Q: What is the target?

A: It is UPF0102 protein J421_3528 from Gemmatimonadota, possibly a single domain of it. The site is an arginine-rich helix with the strands and loops beside it.

Q: The binder is a nanobody, and both chains are numbered sequentially, with no antibody numbering scheme.

Target: MTDVRQGTGALGERVAARWLLRHGWTIVAHRFRSGHRDLDLVARRGADVAFVEVKARRGLGFGDPVEAVGWRKRRELVRSAWVWIDRCGRPGEAYRFDVIGVLLTRSGARIRHVEHAFDVPARC

Starting nanobody: QVQLVETGGGLVQPGGSLRLSCTASGFISDNDVLTWYRQAPGKQRELVAVIFADDDSTNYTDSVRGRFTISRDNTKNMVYLQMNSLKPEDTAVYYCNVLLLDSWGQGTQVTVSS

This is the structural model for those sequences.
């Protein structure tokens, strides 16, 4: 990944989506609007559905771009995930939240995929 | 801003072949993934094939693997989908796009008569 002329957030999302495709996922939603906080990416692989938060930054390729998602943001994301599940989910799918950290450099990108960063709690 | 125009669709018999073409206007970077999607009547648009702009590696949905081939000519900003051994279930409108671009062309109709 050598093109850094795009905005950091948008380029980060494209890099993350590309990485997910290389690892067997399909992208089934991008910036899904629920009326709550938007979901950056929704990805499906077999019966697994990951709601993926993308955290991107520019730098020299050192340091960790991934940070914990705060509980208030998590609450809003969970509400959005259930809107997506109600509209698009399939019986028997398993749901989770993942985080993909993207460090954009002039020579490319470094990816850290944090699987199961937090759960999608049962709706009660 | 990239705009994409699909051509090459038509009516074919089962077992036949078609080659779809996609003309891209605008810049394609090494970060981009070039895609073919299809949408059958009453169904959601689904990914069919991808080609990664940096190394031209490819991948396919299982239903077309071994029958369809995506390729590109970056000197002409062209993307192709060679479709062999066509089946009635391949009947759809086919769209060319760049991954995560929210602007779609009109597509090109492929009809496989049974």

How do they meet?

A: Every structure and outcome here is computed rather than measured. Binder Asp32 forms a salt bridge with target Arg14, while Asp54 and Asp55 in CDR2 pair with target Arg18 and Arg22 between them. Binder Val33, Phe52, Leu99 and Leu100 rest against the helix. Each candidate is compared with its parent, the best design so far.

Q: Binder Asp55 makes a salt bridge with target Arg22. What does Asp55Gly do?

A: The change is computed to be unfavorable, and the candidate cannot be placed reliably on the target. Glycine removes the negative charge, which probably helps hold CDR2 against the arginine.

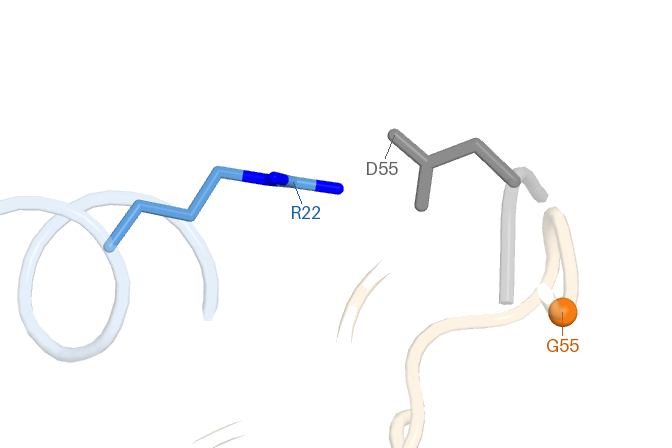
Asp55Gly near target Arg22, with the candidate laid onto the parent's pose and, as in all close-ups, the old side chain gray, the new one orange and target residues blue. Each close-up shows one of several predicted models, with close polar atoms joined by dashes; only those that persist from model to model count as bonds in the text.

Q: Val33 in CDR1 leans on target Arg18. How does Val33Ile fare?

A: Predicted affinity is lower, and no dependable binding arrangement emerges. Isoleucine adds just one carbon, so the fit here may be tight.

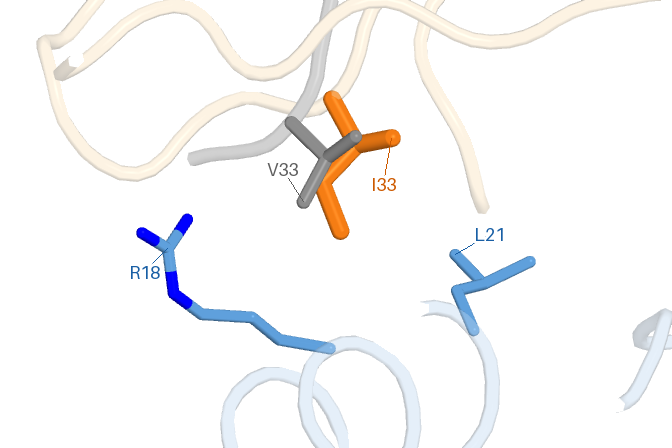
Val33Ile with target Arg18 and Leu21.

Q: What about Asp30Phe, where the binder's aspartate only grazes target Arg18?

A: It is predicted to be tolerated, with about the same result as the parent, which stays. Phenylalanine also just grazes Arg18, so neither side chain seems to contribute much.

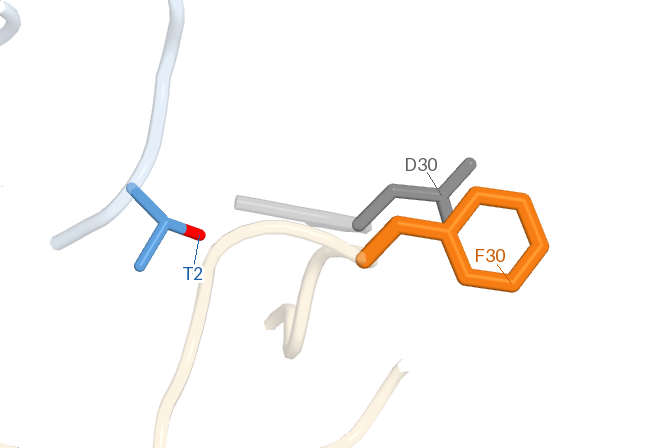
Asp30Phe with target Thr2.

Q: Leu100 in CDR3 nestles among target Glu13, Arg14, Ala17, His30 and Leu41. What happens with Leu100Gln?

A: This candidate is inferior by the score, and its placement is uncertain. A polar amide is probably a poor substitute for leucine against alanine, leucine and the carbon stems of charged residues.

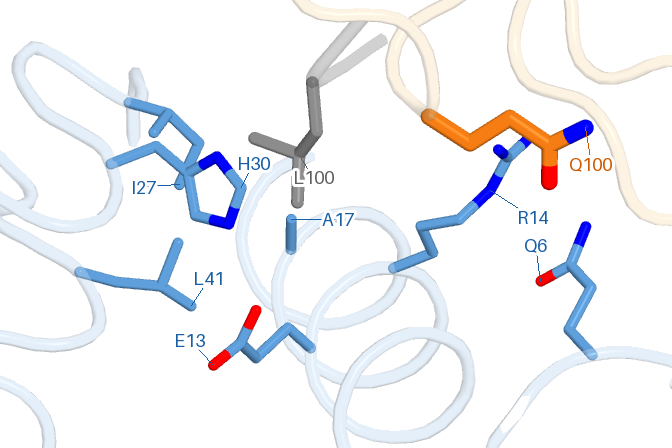
Leu100Gln laid onto the parent's pose, with target Gln6, Glu13, Arg14, Ala17, Ile27, His30 and Leu41.

Q: And Leu100Tyr, putting a ring into that same patch?

A: Tyrosine is predicted to be damaging, again without a trustworthy pose. Since both an amide and a large ring fall short, the patch may favor leucine's compact shape as well as its nonpolar character.

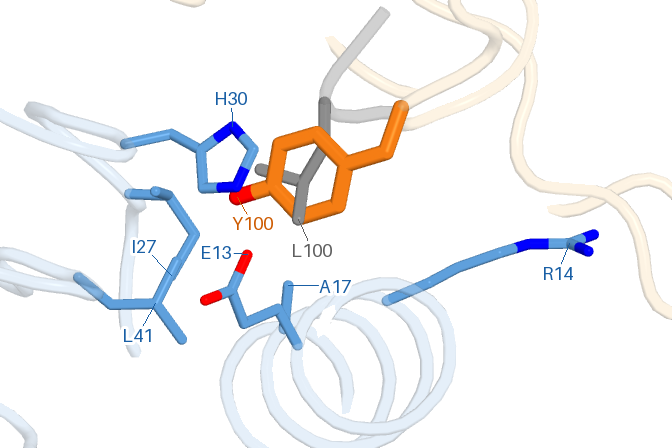
Leu100Tyr with target Glu13, Arg14, Ala17, Ile27, His30 and Leu41.

Q: Another candidate combines Ser29Trp, Asn31Gly and Leu100Met. Binder Ser29 has no lasting contact, Asn31 brushes target Leu11 and Arg18, and Leu100 occupies that patch. What is the result?

A: The combination is computed to be unfavorable, and its pose is unreliable. Losing Leu100 again fits the earlier pattern, but the three changes cannot be judged separately.

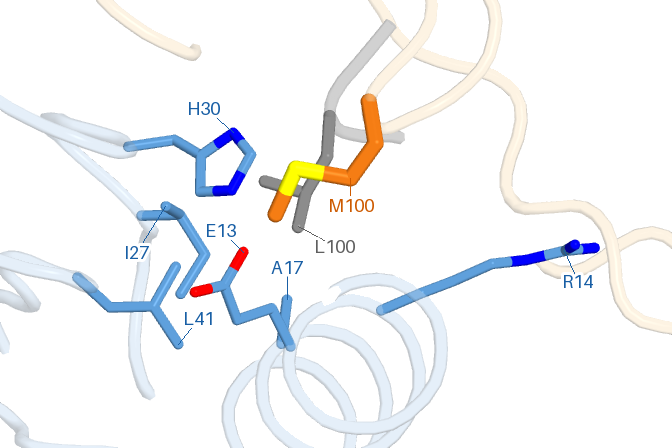
Leu100Met with target Glu13, Arg14, Ala17, Ile27, His30 and Leu41.

Q: Binder Phe27 makes no consistent contact with the target. What does Phe27Arg do?

A: Predicted affinity is lower, with no well-defined complex. The contacts do not explain this, though the phenylalanine may support the shape of CDR1.

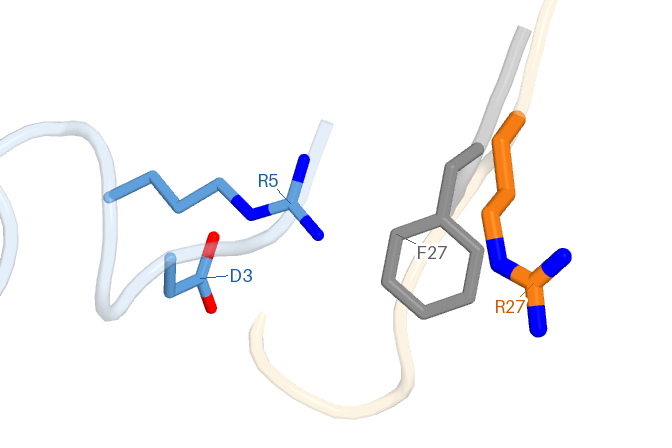
Phe27Arg with target Asp3 and Arg5.

Q: How does Asn31Phe fare, given the asparagine's faint contact with target Leu11 and Arg18?

A: It is predicted to be advantageous, and this candidate becomes the parent. The ring settles against target Leu11, Val15, Gly108 and Ala109. It probably covers a nonpolar surface that the small, polar asparagine leaves mostly unused.

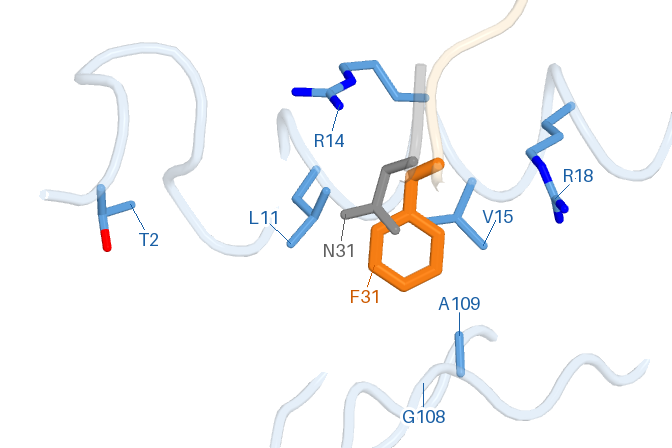
Asn31Phe with target Thr2, Leu11, Arg14, Val15, Arg18, Gly108 and Ala109.

Q: Asp102 in CDR3 lightly touches target His30. What about Asp102Tyr?

A: The candidate is inferior by the score. Tyrosine gets no closer hold on His30, although binder Leu101 now reaches target Arg14. Giving up a negative charge near an arginine-rich site may be the cost, but the contacts do not settle it.

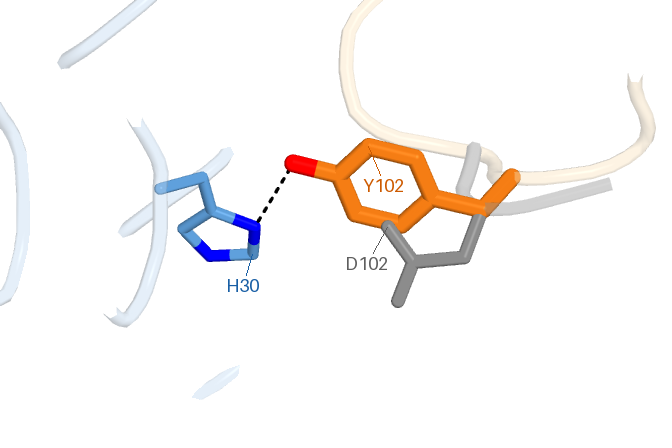
Asp102Tyr with target His30.

Q: Binder Asp55 still pairs with target Arg22. What happens with Asp55Leu?

A: Leucine is computed to be unfavorable. It only skims Arg18 and Arg22, and neighboring binder Asp54 loses its own salt bridge to Arg22. Together with the glycine result, this suggests that position 55 needs its charge and that bulk cannot replace it.

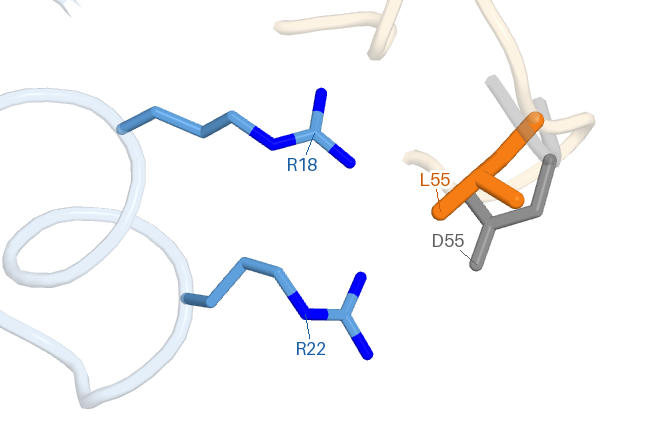
Asp55Leu with target Arg18 and Arg22.

Q: Consider Phe31Ser, Val33Ala and Asp54Ser together. Phe31 covers its nonpolar patch, Val33 contacts target Arg18 and Leu21, and Asp54 bridges to Arg18 and Arg22. What is predicted?

A: Predicted affinity is far lower, and the nanobody finds no reliable position. Two nonpolar contacts shrink and a charge disappears at once, which plausibly explains the drop, though each change's share is unknown.

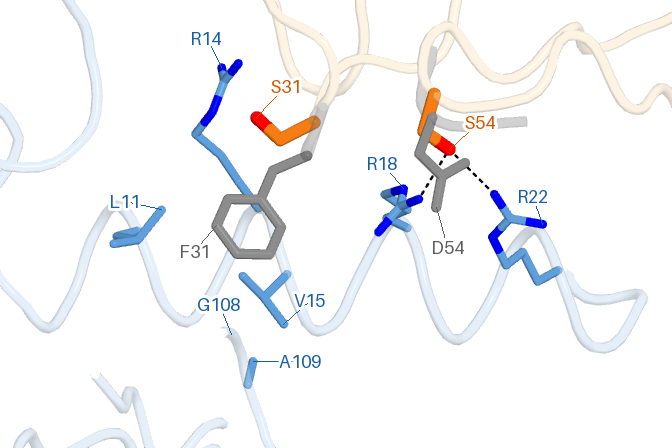
Phe31Ser and Asp54Ser with target Leu11, Arg14, Val15, Arg18, Arg22, Gly108 and Ala109.

Q: Ser57 in CDR2 hydrogen-bonds to target Arg22. How does Ser57Lys compare?

A: The two are about level by the score, so the parent stays. Lysine keeps only a glancing contact with Arg22, suggesting that the serine's hydrogen bond is dispensable.

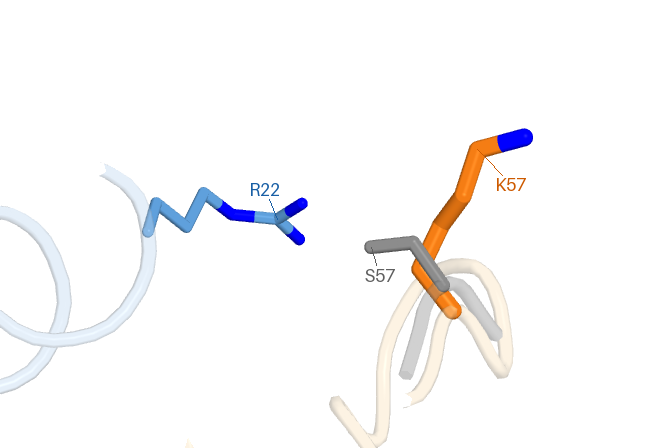
Ser57Lys with target Arg22.

Q: Binder Asp30 still sits at the fringe of target Arg18. What does Asp30Arg do?

A: The change is computed to be favorable and is carried forward alongside Phe31. The arginine lies against target Met1 and hydrogen-bonds to the backbone of Ser107. Its length and polar tip may reach partners that aspartate and phenylalanine miss.

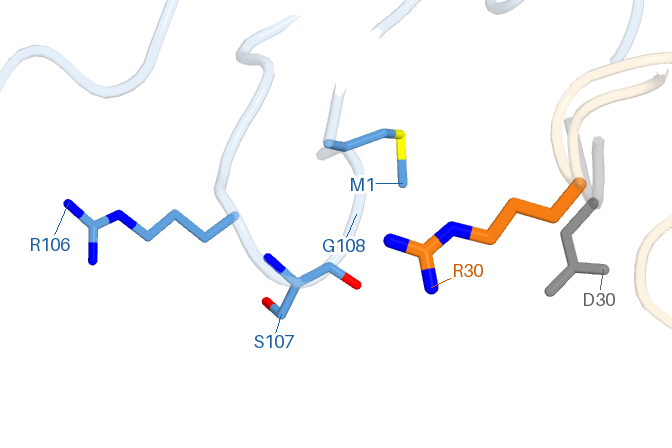
Asp30Arg with target Met1, Arg106, Ser107 and Gly108.

Q: In this parent, binder Ser29 hydrogen-bonds to target Arg14. What about Ser29Thr?

A: Predicted affinity is essentially unchanged, and serine is kept. Threonine makes no lasting contact, so that hydrogen bond probably matters little.

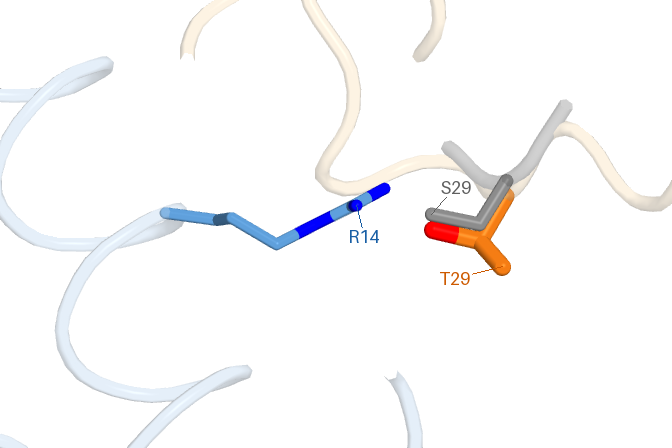
Ser29Thr with target Arg14.

Q: What of Asp56Gly, Ser57Lys and Leu101Gly together? Binder Asp56 and Leu101 have no persistent target contact, while Ser57 bonds to target Arg22.

A: This candidate is superior by the score and becomes the parent, with all three changes. Lys57 hydrogen-bonds to the backbone of Arg22, despite bringing two positive charges close, and binder Leu99 gains contact with target Arg18. Neither glycine touches the target steadily, but they may let the loops settle differently. Ser57Lys alone is neutral in an earlier parent, so the gain cannot be assigned to one change.

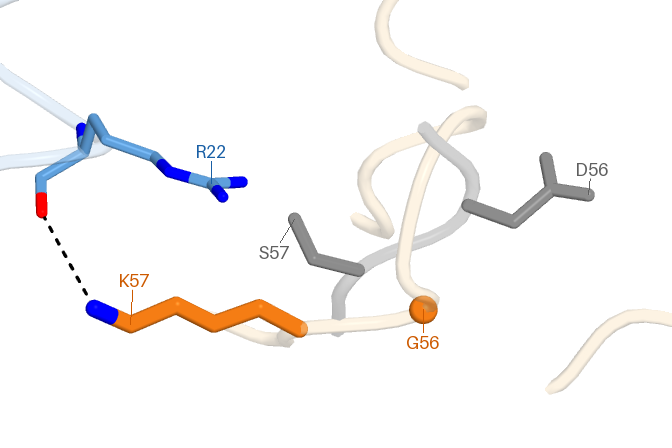
Ser57Lys and Asp56Gly with target Arg22.

Q: Phe52 in CDR2 lies across target Arg18, Leu21 and Arg22. How does Phe52Trp fare?

A: It is predicted to be severely damaging. Tryptophan keeps Leu21 and Arg22 but loses Arg18, which binder Leu100 now contacts, and binder Asp54 loses its salt bridge to Arg22. The larger ring probably disturbs the fit between the two arginines and their acidic partners.

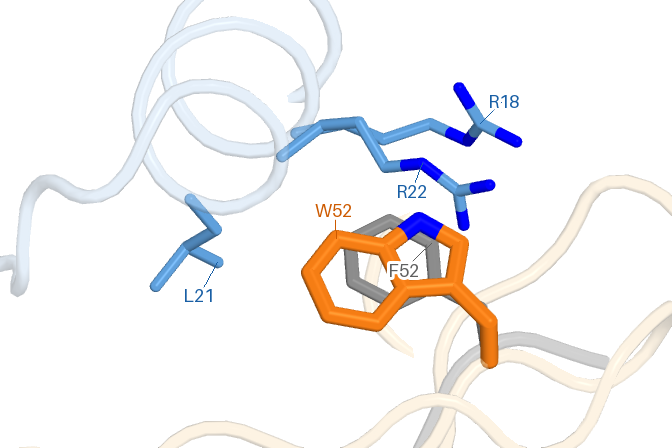
Phe52Trp with target Arg18, Leu21 and Arg22.

Q: Take Arg30Asp, Lys57Gly and Gly101Leu together. In this parent, Lys57 bonds to the backbone of target Arg22, while Arg30 and Gly101 have no steady contact. What follows?

A: The set is computed to be strongly unfavorable. Asp30 grazes target Arg18, and Gly57 and Leu101 hold no lasting contact. Binder Val33 gains target Leu21, but Val50 loses it and Leu99 loses Arg18. Undoing parts of two earlier gains and removing the lysine's bond may all contribute, and none is isolated.

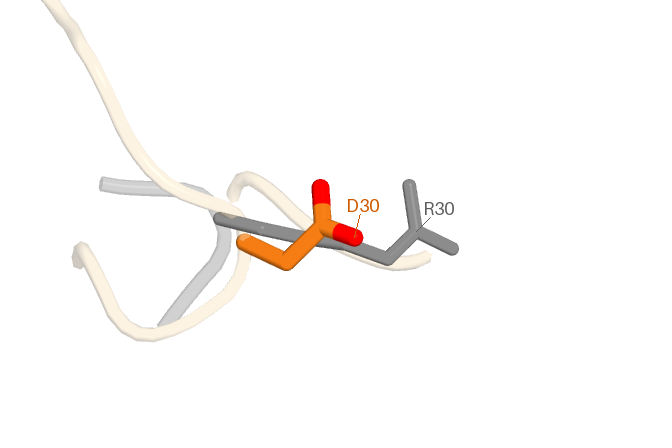
Arg30Asp, with the parent laid onto the new pose and no target residue near enough to draw.

Q: Binder Asn59 hydrogen-bonds to the backbone of target Leu21 and Trp25. What happens with Asn59Trp?

A: Predicted affinity is lower, and the parent stays. The pose shifts, with tryptophan bonding to the backbone of target Gln6 and lying against Gln6, Leu11 and Arg58, while binder Leu99 loses target Arg18. The small amide probably fixes the nanobody's position in a way the bulky ring cannot.

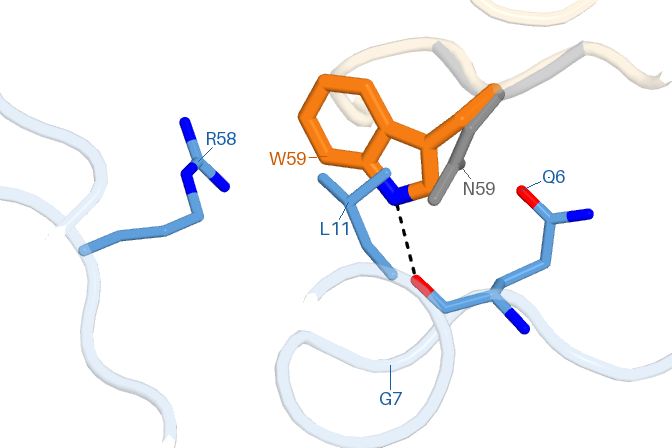
Asn59Trp, with the parent laid onto the new pose, beside target Gln6, Gly7, Leu11 and Arg58.

Q: Which design is best overall?

A: It is the one carrying Asp30Arg, Asn31Phe, Asp56Gly, Ser57Lys and Leu101Gly. It is far superior to the starting nanobody by the score, and its interface is predicted with confidence.

Its sequence is: QVQLVETGGGLVQPGGSLRLSCTASGFISRFDVLTWYRQAPGKQRELVAVIFADDGKTNYTDSVRGRFTISRDNTKNMVYLQMNSLKPEDTAVYYCNVLLGDSWGQGTQVTVSS

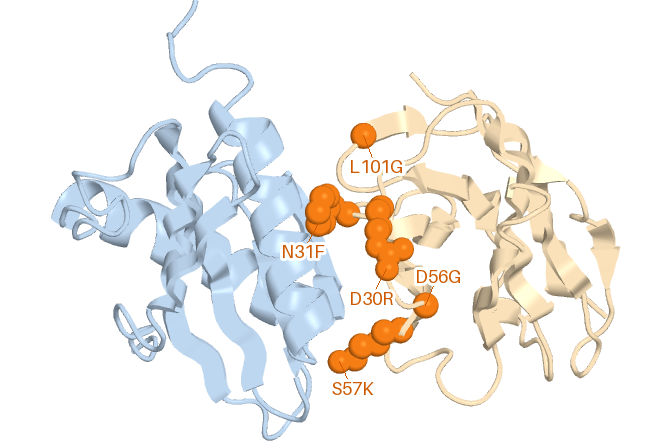
The whole final complex, with the target pale blue, the binder pale orange and side chains that differ from the start as orange spheres.

Q: What does this target want from a binder?

A: The predictions favor acidic and closely fitted nonpolar side chains around target Arg18, Leu21 and Arg22. Binder Asp54 pairs with both arginines and Asp55 with Arg22, while Phe52 spans all three residues, flanked by Val33 and Val50. Asn59 supplies backbone hydrogen bonds to target Leu21 and Trp25. In the final model, binder Asp102 and framework Asp62 add salt bridges to target Arg14 and Arg90, respectively.

They also favor phenylalanine at binder position 31, leucine at 100, arginine at 30, and Gly56, Lys57 and Gly101 as a group. The contacts behind these preferences are less certain, because they vary between models. In the final one, Phe31 bonds to target Arg18 through the backbone, Leu100 lies against Arg14 and Val15, and Arg30 has no steady partner.

The predictions argue against removing the acid at binder position 55 or 102, enlarging Val33, Phe52 or Asn59, and exchanging Leu100 for a polar or aromatic residue. They also favor keeping Phe27, even though it makes no steady contact with the target.